The target is a DUF3757 domain-containing protein from Duganella.

Target sequence: MRCVRIIAAANLAFATLEALAQGLPLPSRFQATGRACQGELVIQRQAILWSTPFSVCKAASYKLLDHENNTGLARYTYRLDQTTSACRYHVISLTHDGSKPEDIGWEVTGYYDPKSYEQDKAAGFPNGGTPDMMSCYLTRTFSQRPRP

Starting minibinder sequence: MTVALEVEDPRGRVKRVRVEPDRPVSVRLDGSPDDVYTVTVSSPDDPPRSAEVTRSDEHQTYRIPLSNGRELEIEVPGKRLNFVLAPRRP

Structure prediction before any mutation:
């Protein structure tokens, strides 16, 4: 009884941990420059911050809506919850061009809501050009903060 | 004081975009590096004005002056054009 319980518990914990390790490493930090995009994107286990000159999204919680890793493009899409009133975009979609090094080739797109994201996704993520969407090119920075 | 933009790609396809003050807008570019796009801005107070904008790996900035101390700033971060309608920088 004792050996079977120990083996089963270890296997379950190990299997679930491996499945979770395939996502975006957290925390992840990004910076942007320019008049539209100057600021930062920080994705933590419990929170997301996305700050630009025109929208500040501080989300105290979030949900992963979508994760794709197809043909050299990684995509992580989050619904932001409990954001501040200065936040224009309640969904963000973060992409990385897999042909680029880990520090460049990142892009975040803000969408007004989940419906706007799903419409853009259904259309194949076309060229944008609406005021309800905004995209910023990002450079990833590696954390200087010690890990607990 | 919204302005209207036409973004013409190298194949002559035109995307029409409206830009409001304090609401930046992004357009994705699907072409190759070094492709040239023509951005034409129209407003009731200005004749049409254009800039040629090159897609490249280096971050570039273009400015089109407008009446009343405004400008359209065009930033080329990666595969996007970002448009900002704002007061003209000194």
């Amino acid at each position: 009884m004792r050996c079977v319980r120990i083996i089963a518990a270890a296997n379950l914990a190990f299997a679930t941990l491996e499945a979770l390790a395939q996502g975006l490493p957290l925390p992840s930090r990004f910076q942007a420059t320019g008049r539209a995009c100057q600021g930062e994107l920080v994705i933590q286990r419990q929170a997301i911050l996305w700050s630009t000159p025109f929208s500040v999204c501080k989300a105290a919680s979030y949900k992963l809506l979508d994760h794709e890793n197809n043909t050299g493009l990684a995509r992580y899409t989050y619904r932001l919850d409990q954001t501040t009133s200065a936040c224009r975009y309640h969904v963000i979609s973060l992409t990385h061009d897999g042909s680029k090094p880990e520090d460049i080739g990142w892009e975040v797109t803000g969408y007004y809501d989940p419906k706007s994201y799903e419409q853009d996704k259904a259309a194949g993520f076309p060229n944008g050009g609406t005021p309800d969407m905004m995209s910023c090119y990002l450079t990833r920075t590696f954390s200087q903060r010690p890990r607990p | 004081m919204t302005v209207a933009l036409e973004v013409e790609d190298p194949r002559g396809r035109v995307k029409r975009v409206r830009v409001e003050p304090d609401r930046p807008v992004s357009v994705r570019l699907d072409g190759s590096p070094d492709d040239v796009y023509t951005v034409t801005v129209s407003s009731p107070d200005d004749p049409p004005r254009s800039a040629e904008v090159t897609r490249s790996d280096e971050h570039q900035t273009y400015r089109i002056p407008l009446s009343n101390g405004r400008e359209l700033e065009i930033e080329v971060p990666g595969k996007r054009l970002n448009f900002v309608l704002a007061p003209r920088r000194p």

All structures and outcomes here are computed, so each change in binding is a prediction rather than a measurement.

What happens when the binder takes two mutations, proline 77 to leucine and proline 87 to alanine?

Predicted affinity is higher, and this design becomes the parent, the base for further mutations. Leu77 lies against the target's Tyr137, as the proline does, and Ala87 keeps the backbone hydrogen bond to the target's Arg35. Both positions are in strands, which proline suits poorly, so more regular strands may explain the gain. Neither mutation can be credited alone.

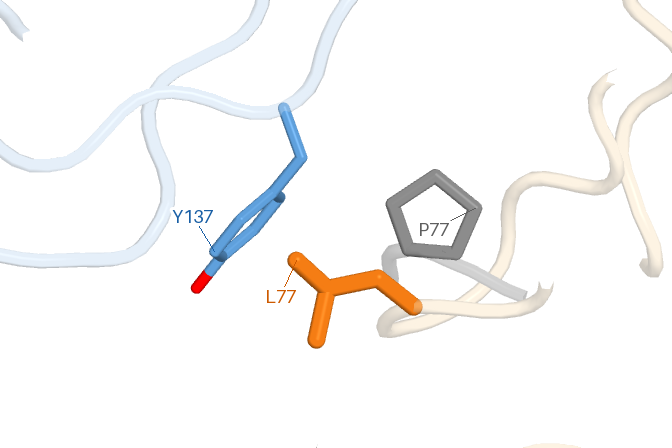
Proline 77 to leucine beside the target's Tyr137, with the old side chain in gray, the new one in orange and target residues in blue. Each close-up shows one of several predicted models, with close polar atoms joined by dashes; the text follows the consensus of the predictions, so the two can differ.

How does the binder fare with lysine 15 to leucine and asparagine 82 to aspartate?

It ranks far worse than the parent. In the parent, Lys15 touches the target's Asn127, while Asn82 sits against the target's Ala36 and Met134 and hydrogen-bonds to the backbone of its Ser135. The new design cannot be placed reliably on the target, so its contacts are unknown. Aspartate lacks asparagine's hydrogen-bond donor and may bury a charge, although the loss of Lys15 could also matter.

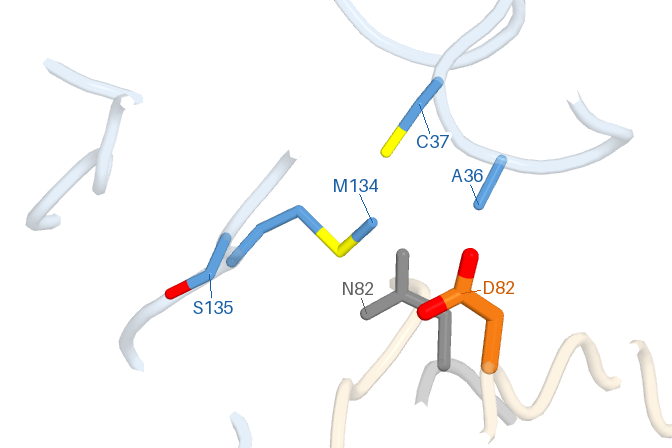
Asparagine 82 to aspartate, with the target's Ala36, Cys37, Met134 and Ser135.

What follows from histidine 59 to phenylalanine and lysine 79 to arginine, both in binder loops?

The design ranks better, and both mutations are carried forward. His59 only grazes the target's Thr33 and Gly34, whereas Phe59 rests on that glycine, whose exposed backbone can suit a flat ring. Position 79, previously without a lasting contact, gains a backbone hydrogen bond to the target's Tyr137. Either change could account for the improvement.

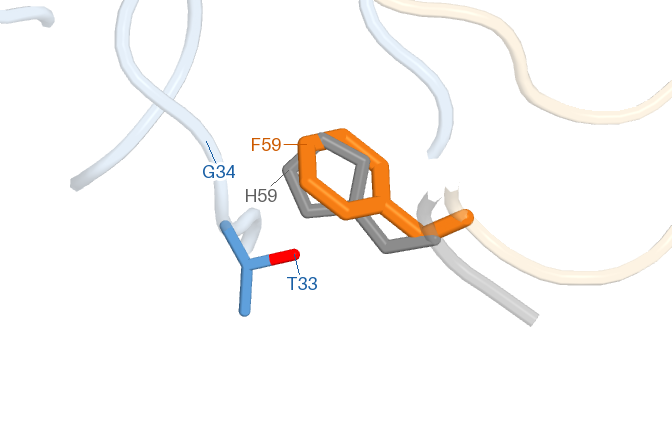
Histidine 59 to phenylalanine, with the target's Thr33 and Gly34.

Where does a design with valine 25 to serine and glutamate 75 to aspartate rank?

It ranks worse, so the parent stays. The binder's Val25 leans from its strand onto the target loop from Gly129 to Pro131, which the small, polar serine hardly reaches. Glu75 lies against the target's Gly34 and Arg35 and hydrogen-bonds to the backbone at Arg35 and Ala36; Asp75 keeps only the bond to Arg35. Both mutations shed contacts, and this design alone cannot divide the blame.

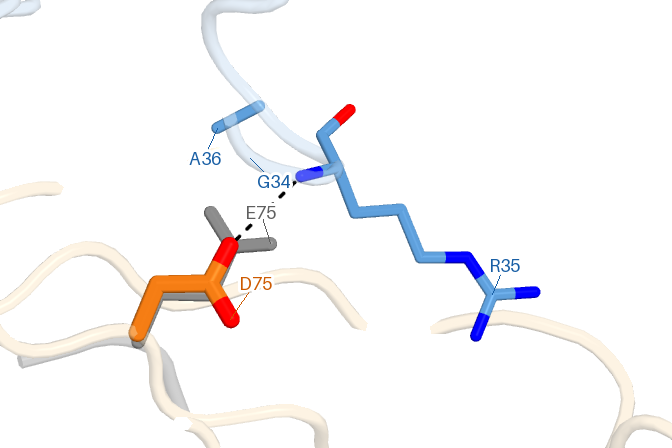
Glutamate 75 to aspartate, with the target's Gly34, Arg35 and Ala36.

What does glutamate 75 to aspartate do by itself?

Predicted affinity is about the same, and the parent keeps Glu75. The shorter acid again holds only the hydrogen bond to the backbone of the target's Arg35, which appears to be enough. This points to serine 25 as the likely liability in the previous design, and suggests that nonpolar contact with the target loop matters there.

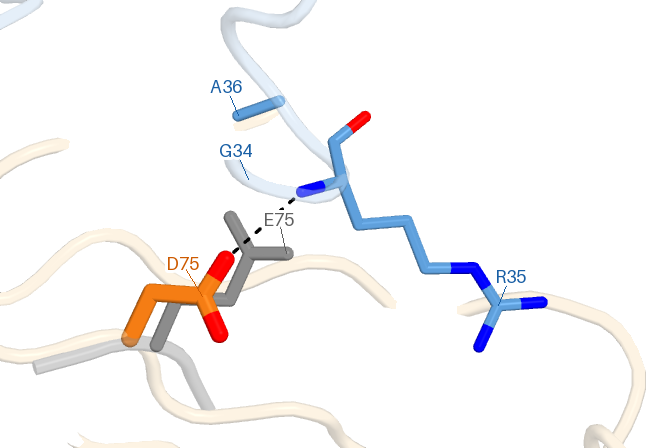
Glutamate 75 to aspartate as a single mutation, beside the target's Gly34, Arg35 and Ala36.

How does leucine 77 to methionine compare with the parent?

The two rank about level, and leucine stays. Methionine is also nonpolar and meets the same target residue, Tyr137. The binder's Arg79 loses its backbone hydrogen bond to that tyrosine at no evident cost, so the bond probably contributes little.

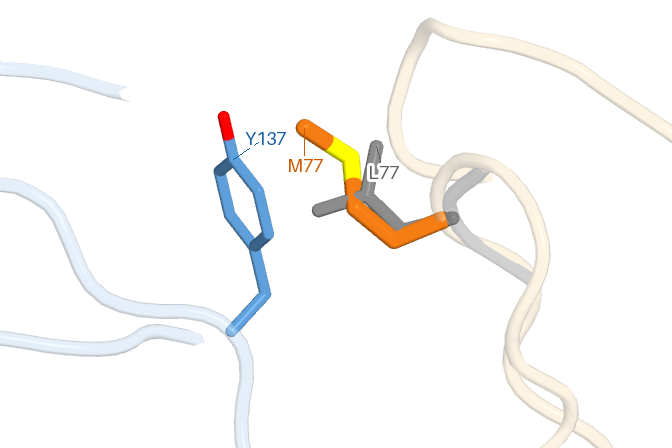
Leucine 77 to methionine, with the target's Tyr137.

What is the effect of glutamate 20 to proline together with arginine 79 to glutamate?

Predicted affinity is lower, and neither mutation is kept. Pro20 settles against the target's Pro131, which Glu20 merely brushes, while Glu79 gives up the bond to the target's Tyr137. Elsewhere, the binder's Arg23 loses its salt bridge to the target's Asp132, and the binder's Asp22 trades contact with the target's Phe54 for a salt bridge to its Arg88. Proline may reshape the binder loop, or the charge reversal at 79 may be unfavorable; the pair leaves this open.

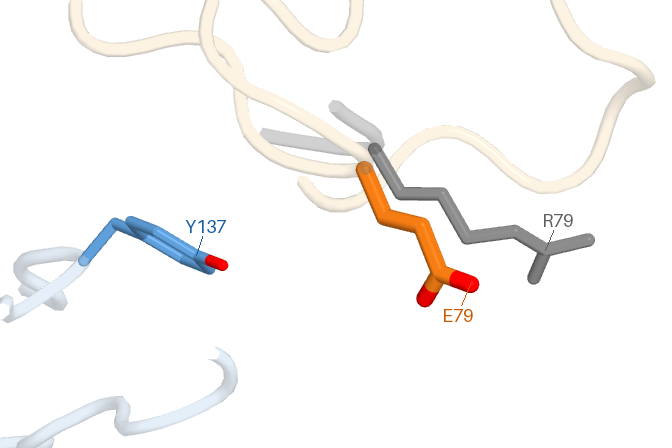
Arginine 79 to glutamate, with the target's Tyr137.

What comes of changing leucine 77 to tryptophan?

The ranking is essentially unchanged, so Leu77 remains. The large ring extends from the target's Tyr137 to its Ser135 and Cys136, while the binder's Arg79 again loses its backbone bond. There seems to be room for bulk here, but the broader contact brings no predicted gain.

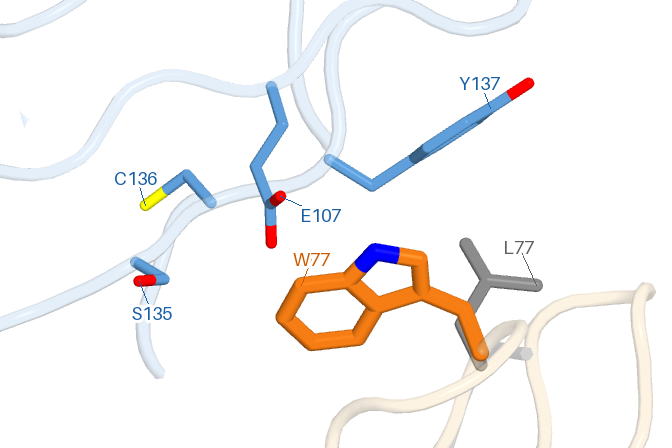
Leucine 77 to tryptophan, with the target's Glu107, Ser135, Cys136 and Tyr137.

How does the binder respond to serine 26 to glutamine and aspartate 30 to threonine?

Its predicted affinity is far lower, and the parent stands. The binder's Ser26, in a strand, pairs backbone to backbone with the target's Gly129 and also hydrogen-bonds to the backbone of its Ser135. Gln26 keeps the pairing and touches the target's Met134 and Ser135, but loses the bond to Ser135. The backbone pairing of the binder's Arg28 with the target's Asn127 also goes, suggesting that the longer side chain pushes the strand away. Position 30 has no stable target contact in either design.

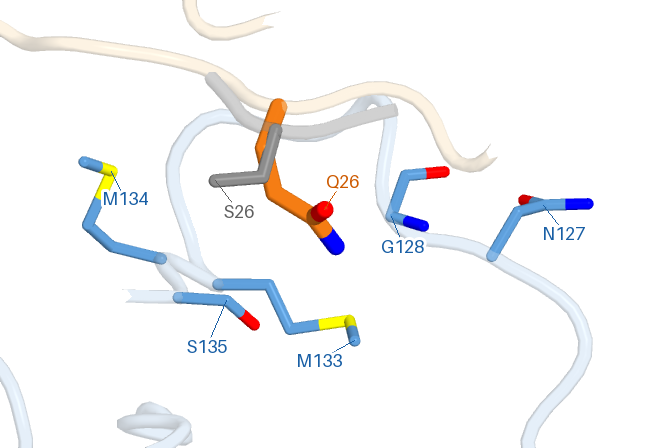
Serine 26 to glutamine, with the target's Asn127, Gly128, Met133, Met134 and Ser135.

And what does aspartate 30 to threonine do alone?

This design ranks about the same as the parent and is not adopted. Thr30, in a binder loop, only skims the target's Asn127. The large loss in the previous design therefore most likely comes from glutamine 26.

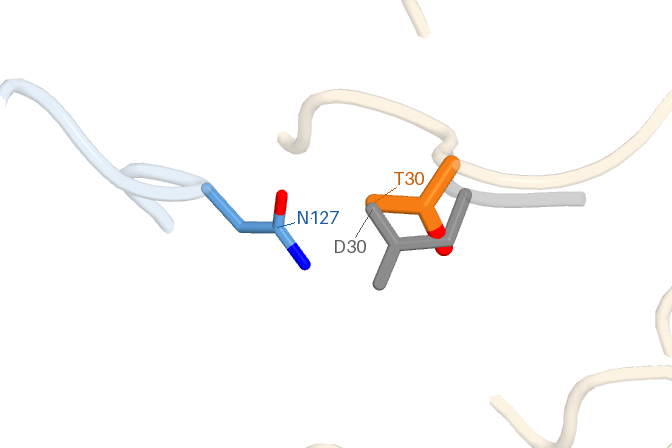
Aspartate 30 to threonine, with the target's Asn127.

What results from proline 24 to tyrosine combined with serine 26 to glycine?

The design ranks far worse and is set aside. The binder's Pro24 nestles among the target's Ala36, Phe54 and Met134. Tyr24 leaves that alanine and reaches the target's Met133 and Ser135, bonding to the latter's backbone. Gly26 loses the serine's hydrogen bonds and scarcely meets the target's Gly129. A bulky ring may displace the binder loop, and flexible glycine may loosen the strand, but their effects are not separated.

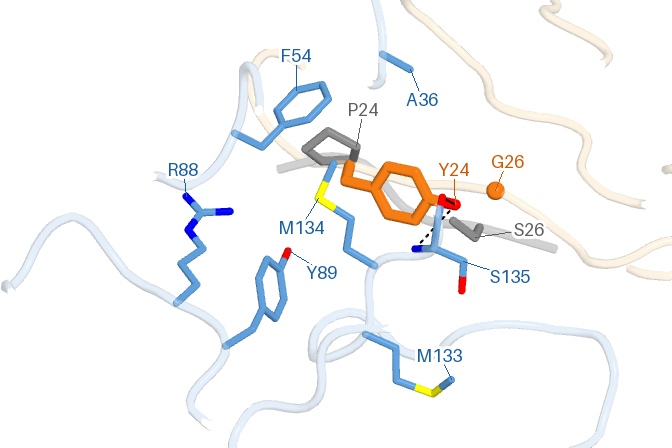
Proline 24 to tyrosine and serine 26 to glycine, with target residues including Ala36, Phe54, Met133, Met134 and Ser135.

Where do glutamate 75 to arginine and leucine 77 to glutamine leave the design?

They leave it with far lower predicted affinity, and both are dropped. Arg75 moves to the target's Thr33, abandoning the backbone of its Arg35 and Ala36, and the binder's Phe59 comes off the target's Gly34. A positive charge plausibly sits badly so near the target's Arg35. Gln77 still touches the target's Tyr137, but it is more polar than leucine and may share the blame.

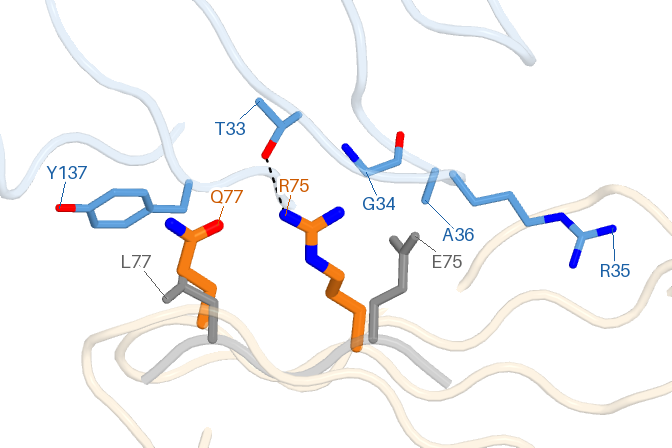
Glutamate 75 to arginine and leucine 77 to glutamine, with the target's Thr33, Gly34, Arg35, Ala36 and Tyr137.

What does arginine 80 to leucine do?

Predicted affinity is higher, and this design becomes the parent. Arg80, in a binder strand, forms a salt bridge with the target's Glu107 and touches its Ser135 and Tyr137. Leu80 gives up the bridge but fits against all of these and the target's Cys136. A compact nonpolar side chain seems to suit this strand surface better, perhaps because the salt bridge does not repay the cost of stripping water from arginine.

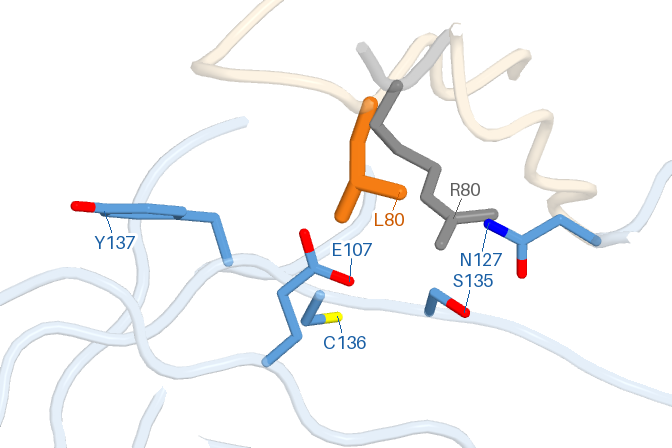
Arginine 80 to leucine, with the target's Glu107, Asn127, Ser135, Cys136 and Tyr137.

How do leucine 80 to tyrosine and asparagine 82 to glutamine fare together?

The pair ranks far worse, so the parent is retained. Tyr80 gains hydrogen bonds to the target's Glu107 and Asn127 but loses its Cys136. Gln82 keeps the bond to the backbone of the target's Ser135 but loses its Met134. Both side chains are larger, and either may spoil a close fit despite the added hydrogen bonds.

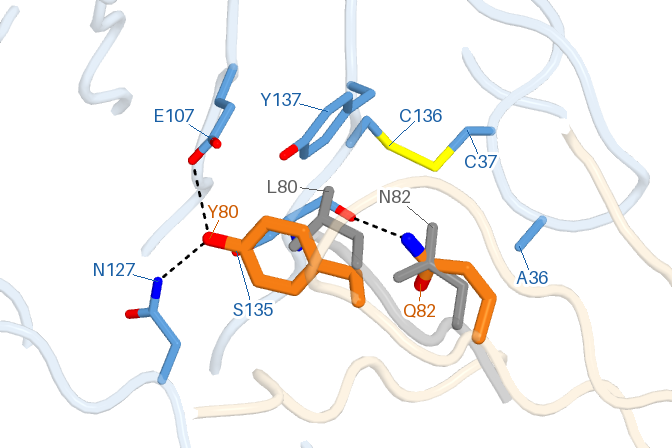
Leucine 80 to tyrosine and asparagine 82 to glutamine, with target residues including Ala36, Glu107, Asn127, Ser135 and Cys136.

What happens with arginine 18 to glutamate and glutamate 75 to phenylalanine?

Predicted affinity is lower than the parent's, and neither is kept. Position 18 has no lasting target contact before or after. Phe75 lies against the target's Arg35, but its ring cannot make the acid's hydrogen bonds, and the binder's Glu71 loses its salt bridge to that arginine. Position 75 is thus the likelier cause, though the charge reversal at 18 is not ruled out.

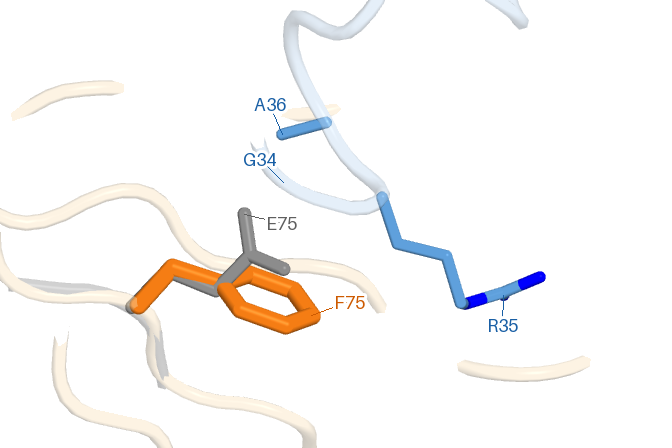
Glutamate 75 to phenylalanine, with the target's Gly34, Arg35 and Ala36.

How does leucine 80 to isoleucine rank?

It ranks about even with the parent, which keeps leucine. Ile80 misses the target's Cys136 but still meets its Glu107, Ser135 and Tyr137. Size and nonpolar character therefore seem to matter more here than the cysteine contact.

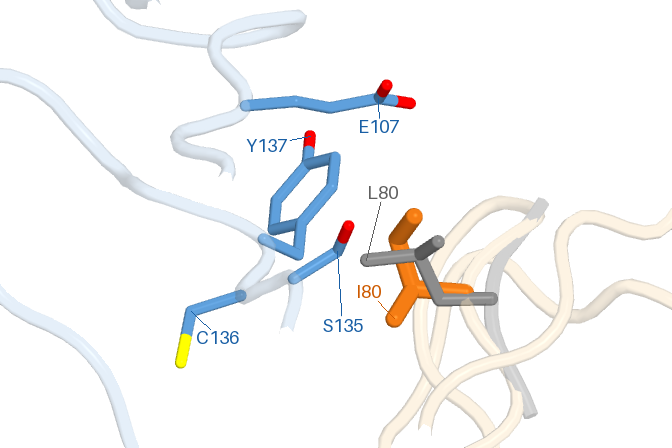
Leucine 80 to isoleucine, with the target's Glu107, Ser135, Cys136 and Tyr137.

The best design overall carries Phe59, Leu77, Arg79, Leu80 and Ala87. It ranks far better than the starting design, and its interface is predicted with confidence.

Final sequence: MTVALEVEDPRGRVKRVRVEPDRPVSVRLDGSPDDVYTVTVSSPDDPPRSAEVTRSDEFQTYRIPLSNGRELEIEVLGRLLNFVLAARRP

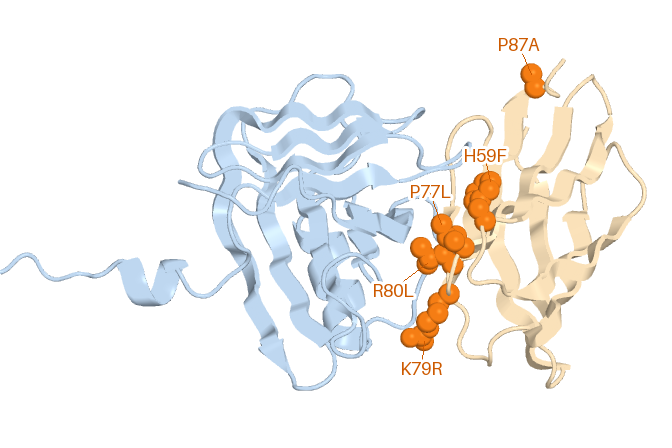
The whole final complex, with the target in pale blue, the binder in pale orange and the side chains that differ from the start as orange spheres.

Against this target, the predictions favor nonpolar binder side chains over the target strand from Ser135 to Tyr137: leucine or isoleucine at 80, and leucine, methionine or tryptophan at 77. Phe59, on the target's Gly34, also belongs to an improved design, though like Arg79 and Ala87 it is never tested alone.

The predictions also favor short polar side chains that bond to the backbone of the target's Ser135: the binder's Ser26 and, less certainly, Asn82. Nearby, the binder's compact Pro24 and Val25 appear worth keeping. The target's Arg35 is met by the binder's acids at 71, 73 and 75, with glutamate or aspartate serving about equally at 75.

The changes to avoid, all inferred from paired mutations, are glutamine or glycine at binder position 26, tyrosine at 24, serine at 25, loss of the acid at 75, and a charged or longer residue at 82. Extra contacts alone do not ensure higher predicted affinity; the favored designs add nonpolar fit while preserving the hydrogen bonds from positions 26, 75 and 82 to the target's backbone.